A lone phenylalanine, on a helical face with leucines and alanines to one side and aspartates to the other, marked this site on a Streptomyces plasmid stabilization protein. The minibinder laid two helices against it.

Target: MSYRIELEPAALNAAARFLKEDPVGLKTVFDALDALAQEPRPGNSSAFGAYRRLRIGPYRALYEVDDETVRVIVLHLGRTQA

Starting design: GEKEEERRRLQRNLGTALSAAEVGKRTKAYARASGSASGPLSLAVLKRFSRKLDIAIAVTRRRLRALQ

Predicted structure:
């Protein structure tokens, strides 16, 4: 079963900033988000209330798995600062 | 009510998506003007970003039309 990956506008707005600052890192983020299509609950994710949080190096994605509509909805992207 | 709240949410989402699109255009223009050495990887990531953004805008507009 393959989930459709949807990024909400807020997550895409964050991605636009990362595109300028860290395009290599953003590629890794997109690769990890696209991989959720095959496995929406991977080992580098954990439950976070009604949501899940995915760790991708210094990045975090907050997302929701909707098994009824077979979608992953990415609500937010963040990056830790050193 | 419920329909009005959803319409406002979708309008905010559309505005956010259009703002992100403007940032993407400026990033592309800046990279081209400066001769940025990001190369094929940066262009590939920009294209993936643009495609995901186009989908988000299209979905939001479709949902707004459905609420008429």
């Amino acid at each position: 079963m393959s989930y459709r990956i949807e990024l909400e506008p807020a997550a895409l707005n964050a991605a636009a900033r990362f595109l300028k600052e860290d395009p290599v890192g953003l590629k890794t983020v997109f690769d990890a988000l696209d991989a959720l299509a095959q496995e929406p609950r991977p080992g580098n994710s954990s439950a976070f209330g009604a949501y899940r949080r995915l760790r991708i190096g210094p990045y975090r994605a907050l997302y929701e798995v909707d098994d009824e509509t077979v979608r992953v909805i990415v609500l937010h992207l963040g990056r830790t600062q050193a | 009510g419920e329909k009005e709240e959803e319409r406002r949410r979708l309008q905010r989402n559309l505005g956010t998506a259009l703002s992100a699109a403007e940032v993407g255009k400026r990033t592309k223009a800046y990279a081209r003007a400066s001769g940025s050495a990001s190369g094929p990887l940066s262009l590939a990531v920009l294209k993936r970003f643009s495609r995901k953004l186009d989908i988000a805008i299209a979905v939001t507009r479709r949902r707004l039309r459905a609420l008429q």

Every structure and binding effect described here was predicted by computation rather than measured.

At the start, the binder's first helix ran past the target's Pro9, Asn13 and Ala16. Its second helix covered the target's Leu12, Leu19 and Phe30 and formed salt bridges with nearby Asp31 and Asp34. Each trial was built on the best design so far and compared with it.

## Trial 1: Positions 16 and 17

The binder received isoleucine in place of Thr16 and leucine in place of Ala17, first-helix neighbours that both rested on the target's Pro9. The pair was predicted to be highly damaging and was dropped. No reliable pose emerged. The added bulk may have crowded the proline, but neither swap was tested alone.

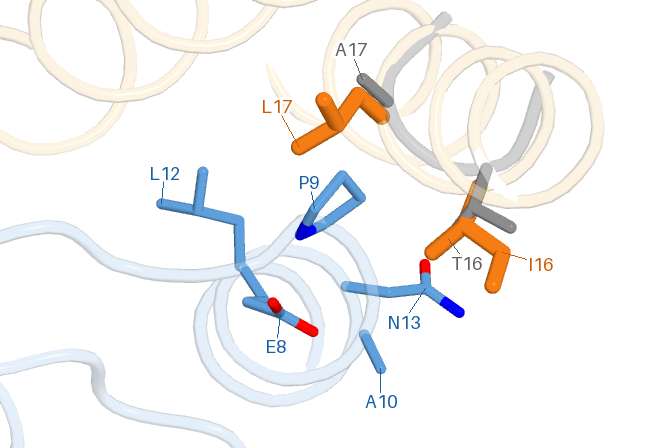
Isoleucine in place of Thr16 and leucine in place of Ala17, overlaid on the earlier pose near target Pro9 and Leu12, with old side chains gray, new ones orange and target residues blue. Throughout, dashed lines are the polar contacts of just the one model drawn; the text follows the consensus of the predictions, so the two can differ.

## Trial 2: Positions 42 and 49

The second helix took glycine in place of Ser42, which grazed target Pro23, and tyrosine in place of Phe49, which sat among target Leu12, Ala15, Ala16, Leu19 and Phe30. The variant underperformed in silico and was set aside. Its placement was uncertain. A hydroxyl could be costly to bury in that nonpolar patch, and glycine could loosen the helix.

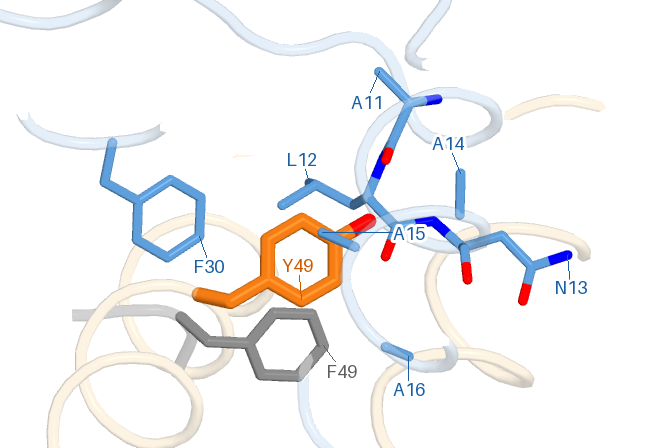
Tyrosine in place of Phe49, overlaid on the earlier pose among target Leu12, Ala15, Ala16 and Phe30.

## Trial 3: Position 46

Alanine went in place of Leu46, a second-helix residue lying against target Leu19. The predicted effect was positive, and the swap was kept. Alanine still touched that leucine, while binder Arg48 lost its hydrogen bond to the backbone of target Phe30. A smaller side chain may have eased the fit, though the contacts did not explain the gain.

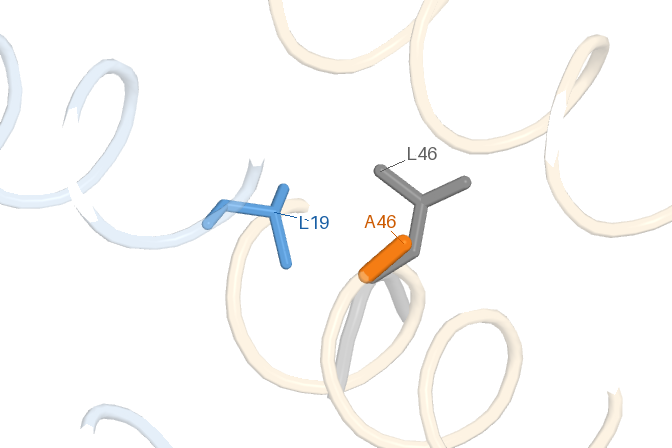
Alanine in place of Leu46, beside target Leu19.

## Trial 4: Position 13

On the first helix, phenylalanine was put in place of Asn13, which leaned on target Pro9. This variant was expected to be a much weaker binder, so asparagine stayed. The complex could not be modelled with confidence, perhaps because there was too little room for a ring beside the proline.

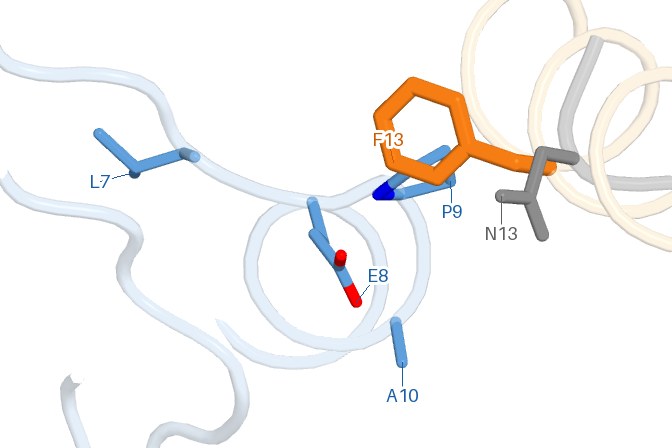
Phenylalanine in place of Asn13, overlaid on the earlier pose near target Glu8 and Pro9.

## Trial 5: Position 59

Tyrosine was tried in place of Val59, a second-helix residue without lasting contact with the target. The predicted effect was strongly negative, and valine was retained. No dependable pose was found. The old contacts offered no explanation, although a large ring might have intruded where valine stayed clear.

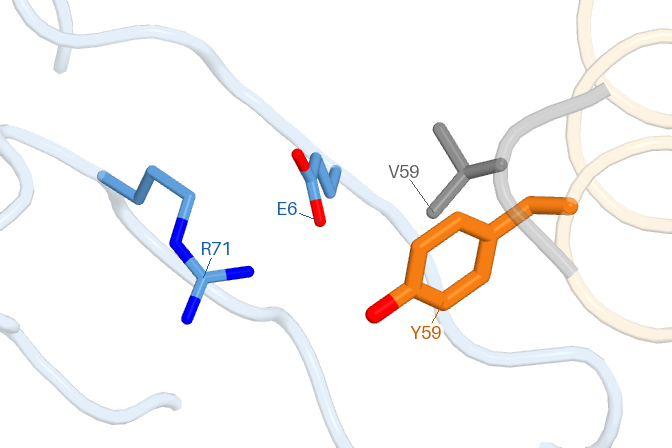
Tyrosine in place of Val59, with target Glu6 and Arg71.

## Trial 6: Positions 13 and 46

This trial combined glutamate in place of Asn13, next to target Pro9, with serine in place of Ala46, next to target Leu19. It underperformed badly in silico, and neither swap was kept. The binding arrangement was unresolved. Glutamate may have been repelled by target Glu8, or polar serine may have suited the leucine poorly.

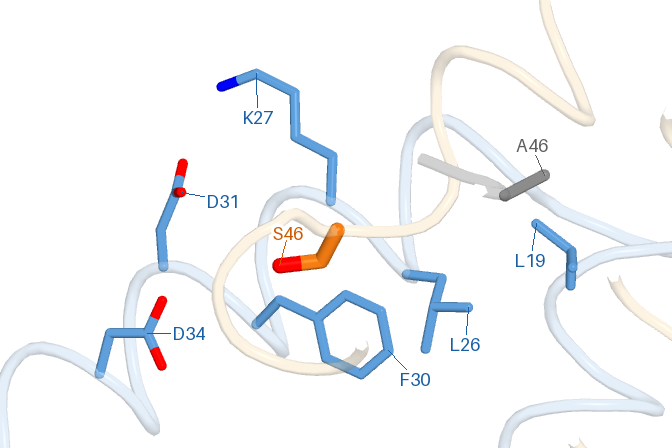
Serine in place of Ala46, overlaid on the earlier pose with target Leu19, Leu26 and Phe30.

## Trial 7: Position 49

Valine went in place of Phe49, whose ring spanned the target's nonpolar patch from Leu12 to Phe30. The swap was predicted to be severely damaging and was discarded. It yielded no trustworthy pose. Valine was probably too short to fill the space that the ring had occupied.

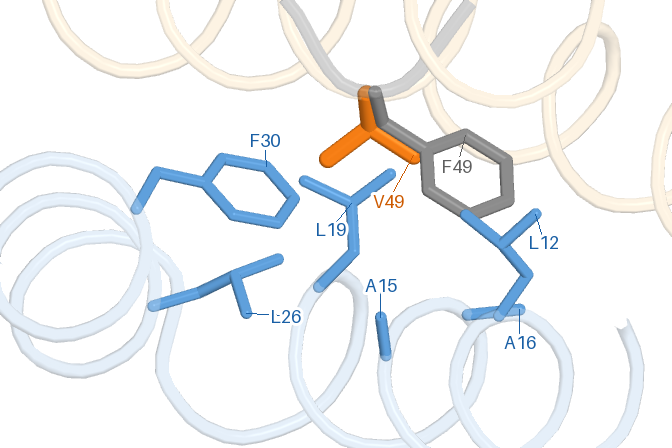
Valine in place of Phe49, overlaid on the earlier pose facing target Leu12, Leu19 and Phe30.

## Trial 8: Position 17

The first helix took phenylalanine in place of Ala17, which touched only Pro9 on the target. The variant outperformed the best design so far in silico and succeeded it. The ring reached target Glu8 and Leu12 as well as the proline, probably burying more surface. Size alone at this position was therefore unlikely to explain the first trial.

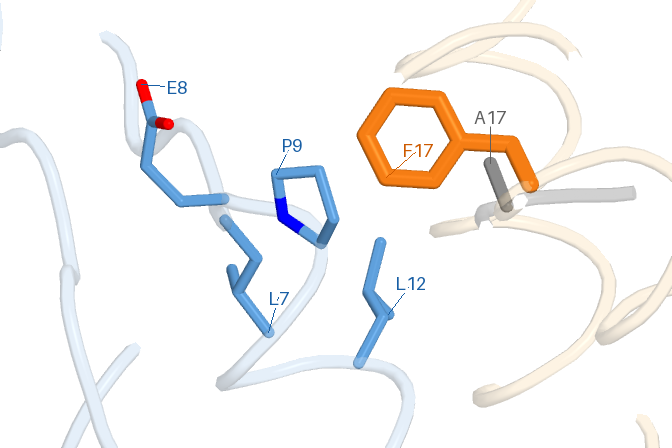
Phenylalanine in place of Ala17, with target Glu8, Pro9 and Leu12.

## Trial 9: Positions 30 and 53

Alanine was put in place of the binder's Tyr30, a first-helix residue with no regular target partner, and valine in place of Leu53, which met target Leu12 from the second helix. Together they were predicted to be highly advantageous, and both were carried forward. Valine still met that leucine, alanine stayed off the target, and a salt bridge between binder Arg9 and target Glu8 disappeared. These contacts did not account for the gain. Smaller side chains may have let the helices settle better, but neither swap could be credited alone.

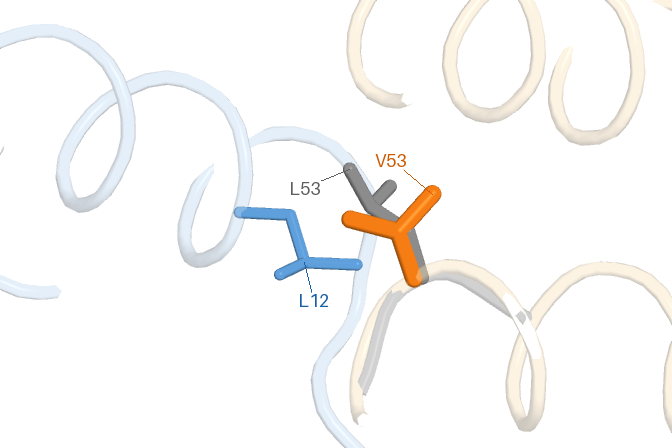
Valine in place of Leu53, beside target Leu12.

## Trial 10: Positions 48 and 67

Glutamate went in place of both Arg48 and Leu67 on the second helix. The arginine lay on target Phe30 and bridged to target Asp31 and Asp34, close to the target's positively charged Lys27; the leucine made no consistent contact. A far weaker binder was expected, and the variant was dropped. It could not be placed reliably. Turning attraction to the aspartates into repulsion was the likeliest cause, though that swap was not isolated.

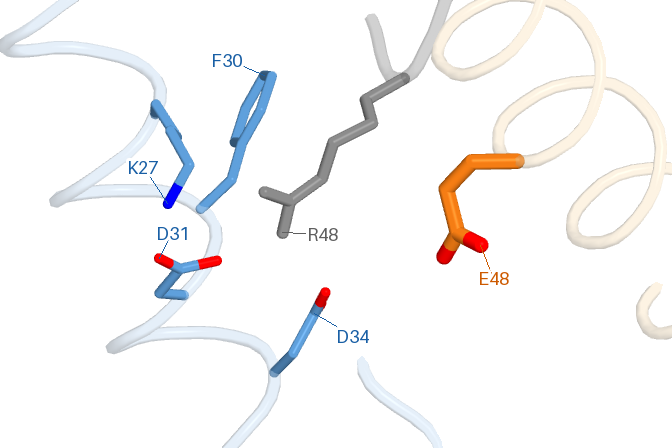
Glutamate in place of Arg48, overlaid on the earlier pose near target Lys27, Phe30, Asp31 and Asp34.

## Trial 11: Position 49

Threonine was tried in place of Phe49, still nestled among target Leu12, Ala15, Ala16, Leu19 and Phe30. The predicted effect was sharply negative, so the ring stayed. Threonine reached only target Phe30, and binder Thr27 and Ala46 came away from target Leu19. Binder Arg9 regained its salt bridge, and binder Arg48 recovered its backbone hydrogen bond and moved off target Lys27. These polar gains apparently could not make up for the lost packing.

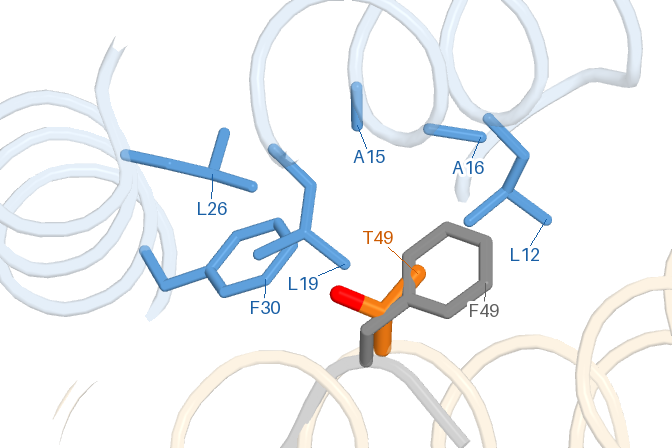
Threonine in place of Phe49, with target Leu12, Leu19 and Phe30.

## Trial 12: Positions 52 and 53

The second helix received phenylalanine in place of Lys52, which touched target Phe30 and paired with target Asp34, and leucine in place of Val53, beside target Leu12. In silico the combination underperformed by a wide margin, and it was rejected. The new ring met target Ile5, Leu7 and Phe30, while leucine kept valine's contact. The lost salt bridge, the restored bulk at position 53, or both may have outweighed the extra packing.

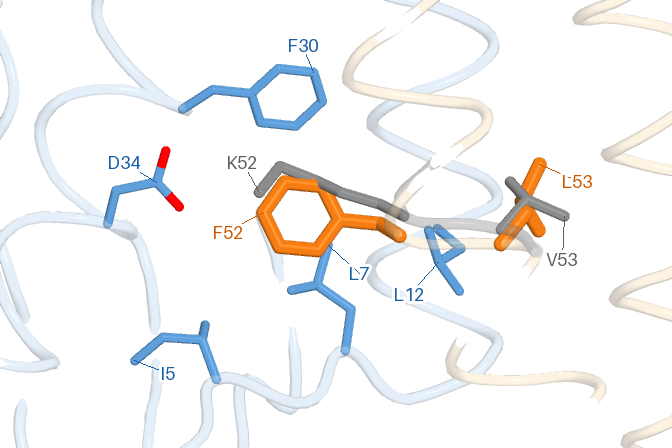
Phenylalanine in place of Lys52 and leucine in place of Val53, with target Ile5, Leu7, Leu12, Phe30 and Asp34.

## Trial 13: Position 20

Leucine went in place of Ala20 on the first helix. This alanine had touched target Asn13 at the start but no longer held a stable contact. The variant was expected to be a stronger binder and became the best design so far. Leucine reached target Leu12 and Asn13, probably filling a gap that a methyl group could not span.

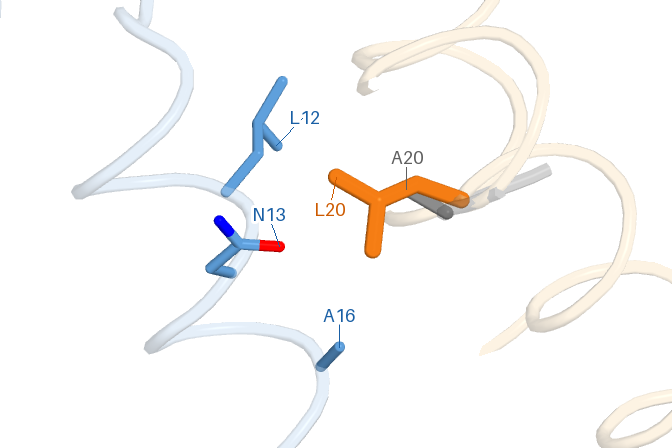
Leucine in place of Ala20, with target Leu12, Asn13 and Ala16.

## Trial 14: Position 49

Methionine was put in place of Phe49, amid the target's leucines and alanines and against its Phe30. This was predicted to be very damaging and was not adopted. No convincing pose resulted. Methionine is large and nonpolar but flexible, which suggested that the patch favored the flat, rigid shape of phenylalanine as well as its hydrophobicity.

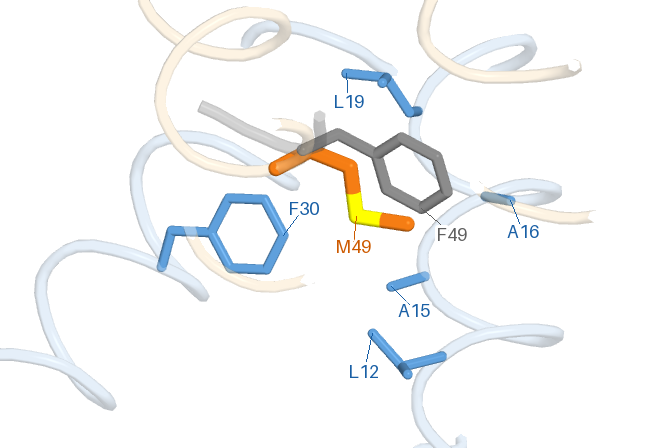
Methionine in place of Phe49, with target Leu12, Ala15, Ala16, Leu19 and Phe30.

## Trial 15: Positions 46 and 59

Leucine returned in place of Ala46, against target Leu19, together with aspartate in place of Val59, which by now brushed target Glu6. The predicted effect was negative, and both swaps were left behind. Leucine kept alanine's contact, and aspartate formed a salt bridge with target Arg4 but sat near the like charge of target Glu6. Binder Leu41 picked up target Lys27, while binder Thr27 lost target Leu19. Undoing the earlier gain at position 46 plausibly contributed, as might the repulsion.

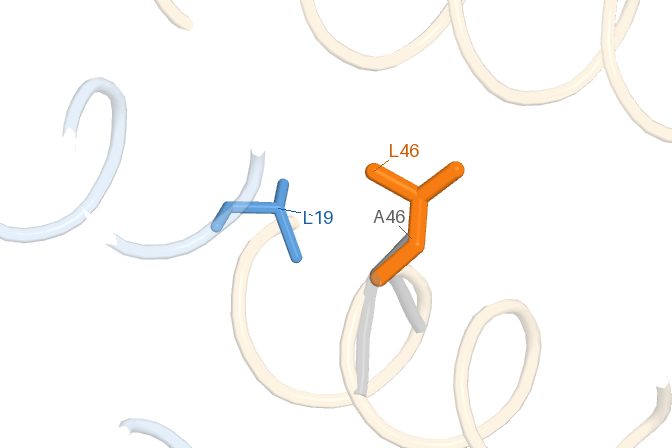
Leucine in place of Ala46, beside target Leu19.

## Trial 16: Position 17

Valine was tried in place of Phe17, which covered target Glu8, Pro9 and Leu12. The variant underperformed in silico, and phenylalanine remained. Valine touched only the proline, as alanine had, supporting the idea that the ring's longer reach mattered.

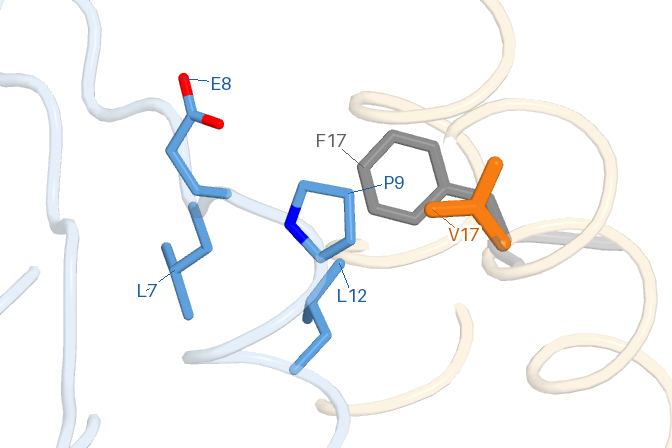
Valine in place of Phe17, with target Glu8, Pro9 and Leu12.

## The overall best design

The best design came from trial 13 and far outperformed the start in silico, with a confidently predicted interface. It differed from the start at binder Phe17, Leu20, Ala30, Ala46 and Val53.

Final design: GEKEEERRRLQRNLGTFLSLAEVGKRTKAAARASGSASGPLSLAVAKRFSRKVDIAIAVTRRRLRALQ

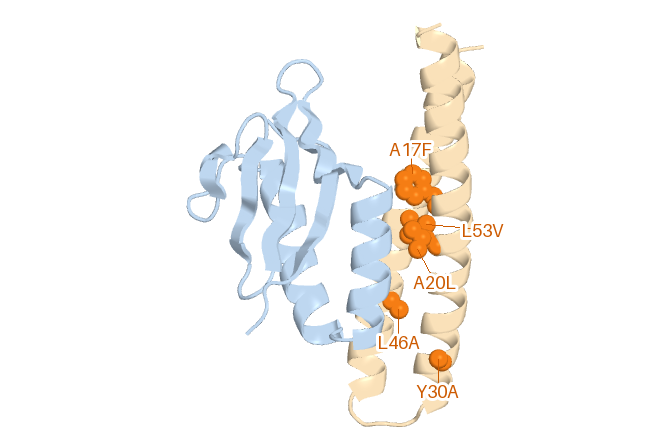
The whole final complex, with the target pale blue, the binder pale orange and side chains that differ from the start as orange spheres.

## What the predictions favored

The predictions favored phenylalanine at binder position 49, set into the target's patch around Leu12, Leu19 and Phe30, with the untested binder Val45 alongside. On the first helix, they favored nonpolar side chains long enough to reach target Leu12: phenylalanine at 17 and leucine at 20. Smaller residues were preferred elsewhere, namely alanine at 46 and, as a pair, alanine at 30 with valine at 53. Positive side chains at 48 and 52 appeared to suit target Asp31 and Asp34, although that evidence came from double swaps.

The predictions argued against valine, threonine or methionine at binder position 49, phenylalanine at 13 and tyrosine at 59. With less certainty, because other swaps came along, they also argued against a hydroxyl at 46 or 49, an acid at 13 or 48, and trading the salt bridge at 52 for more nonpolar contact.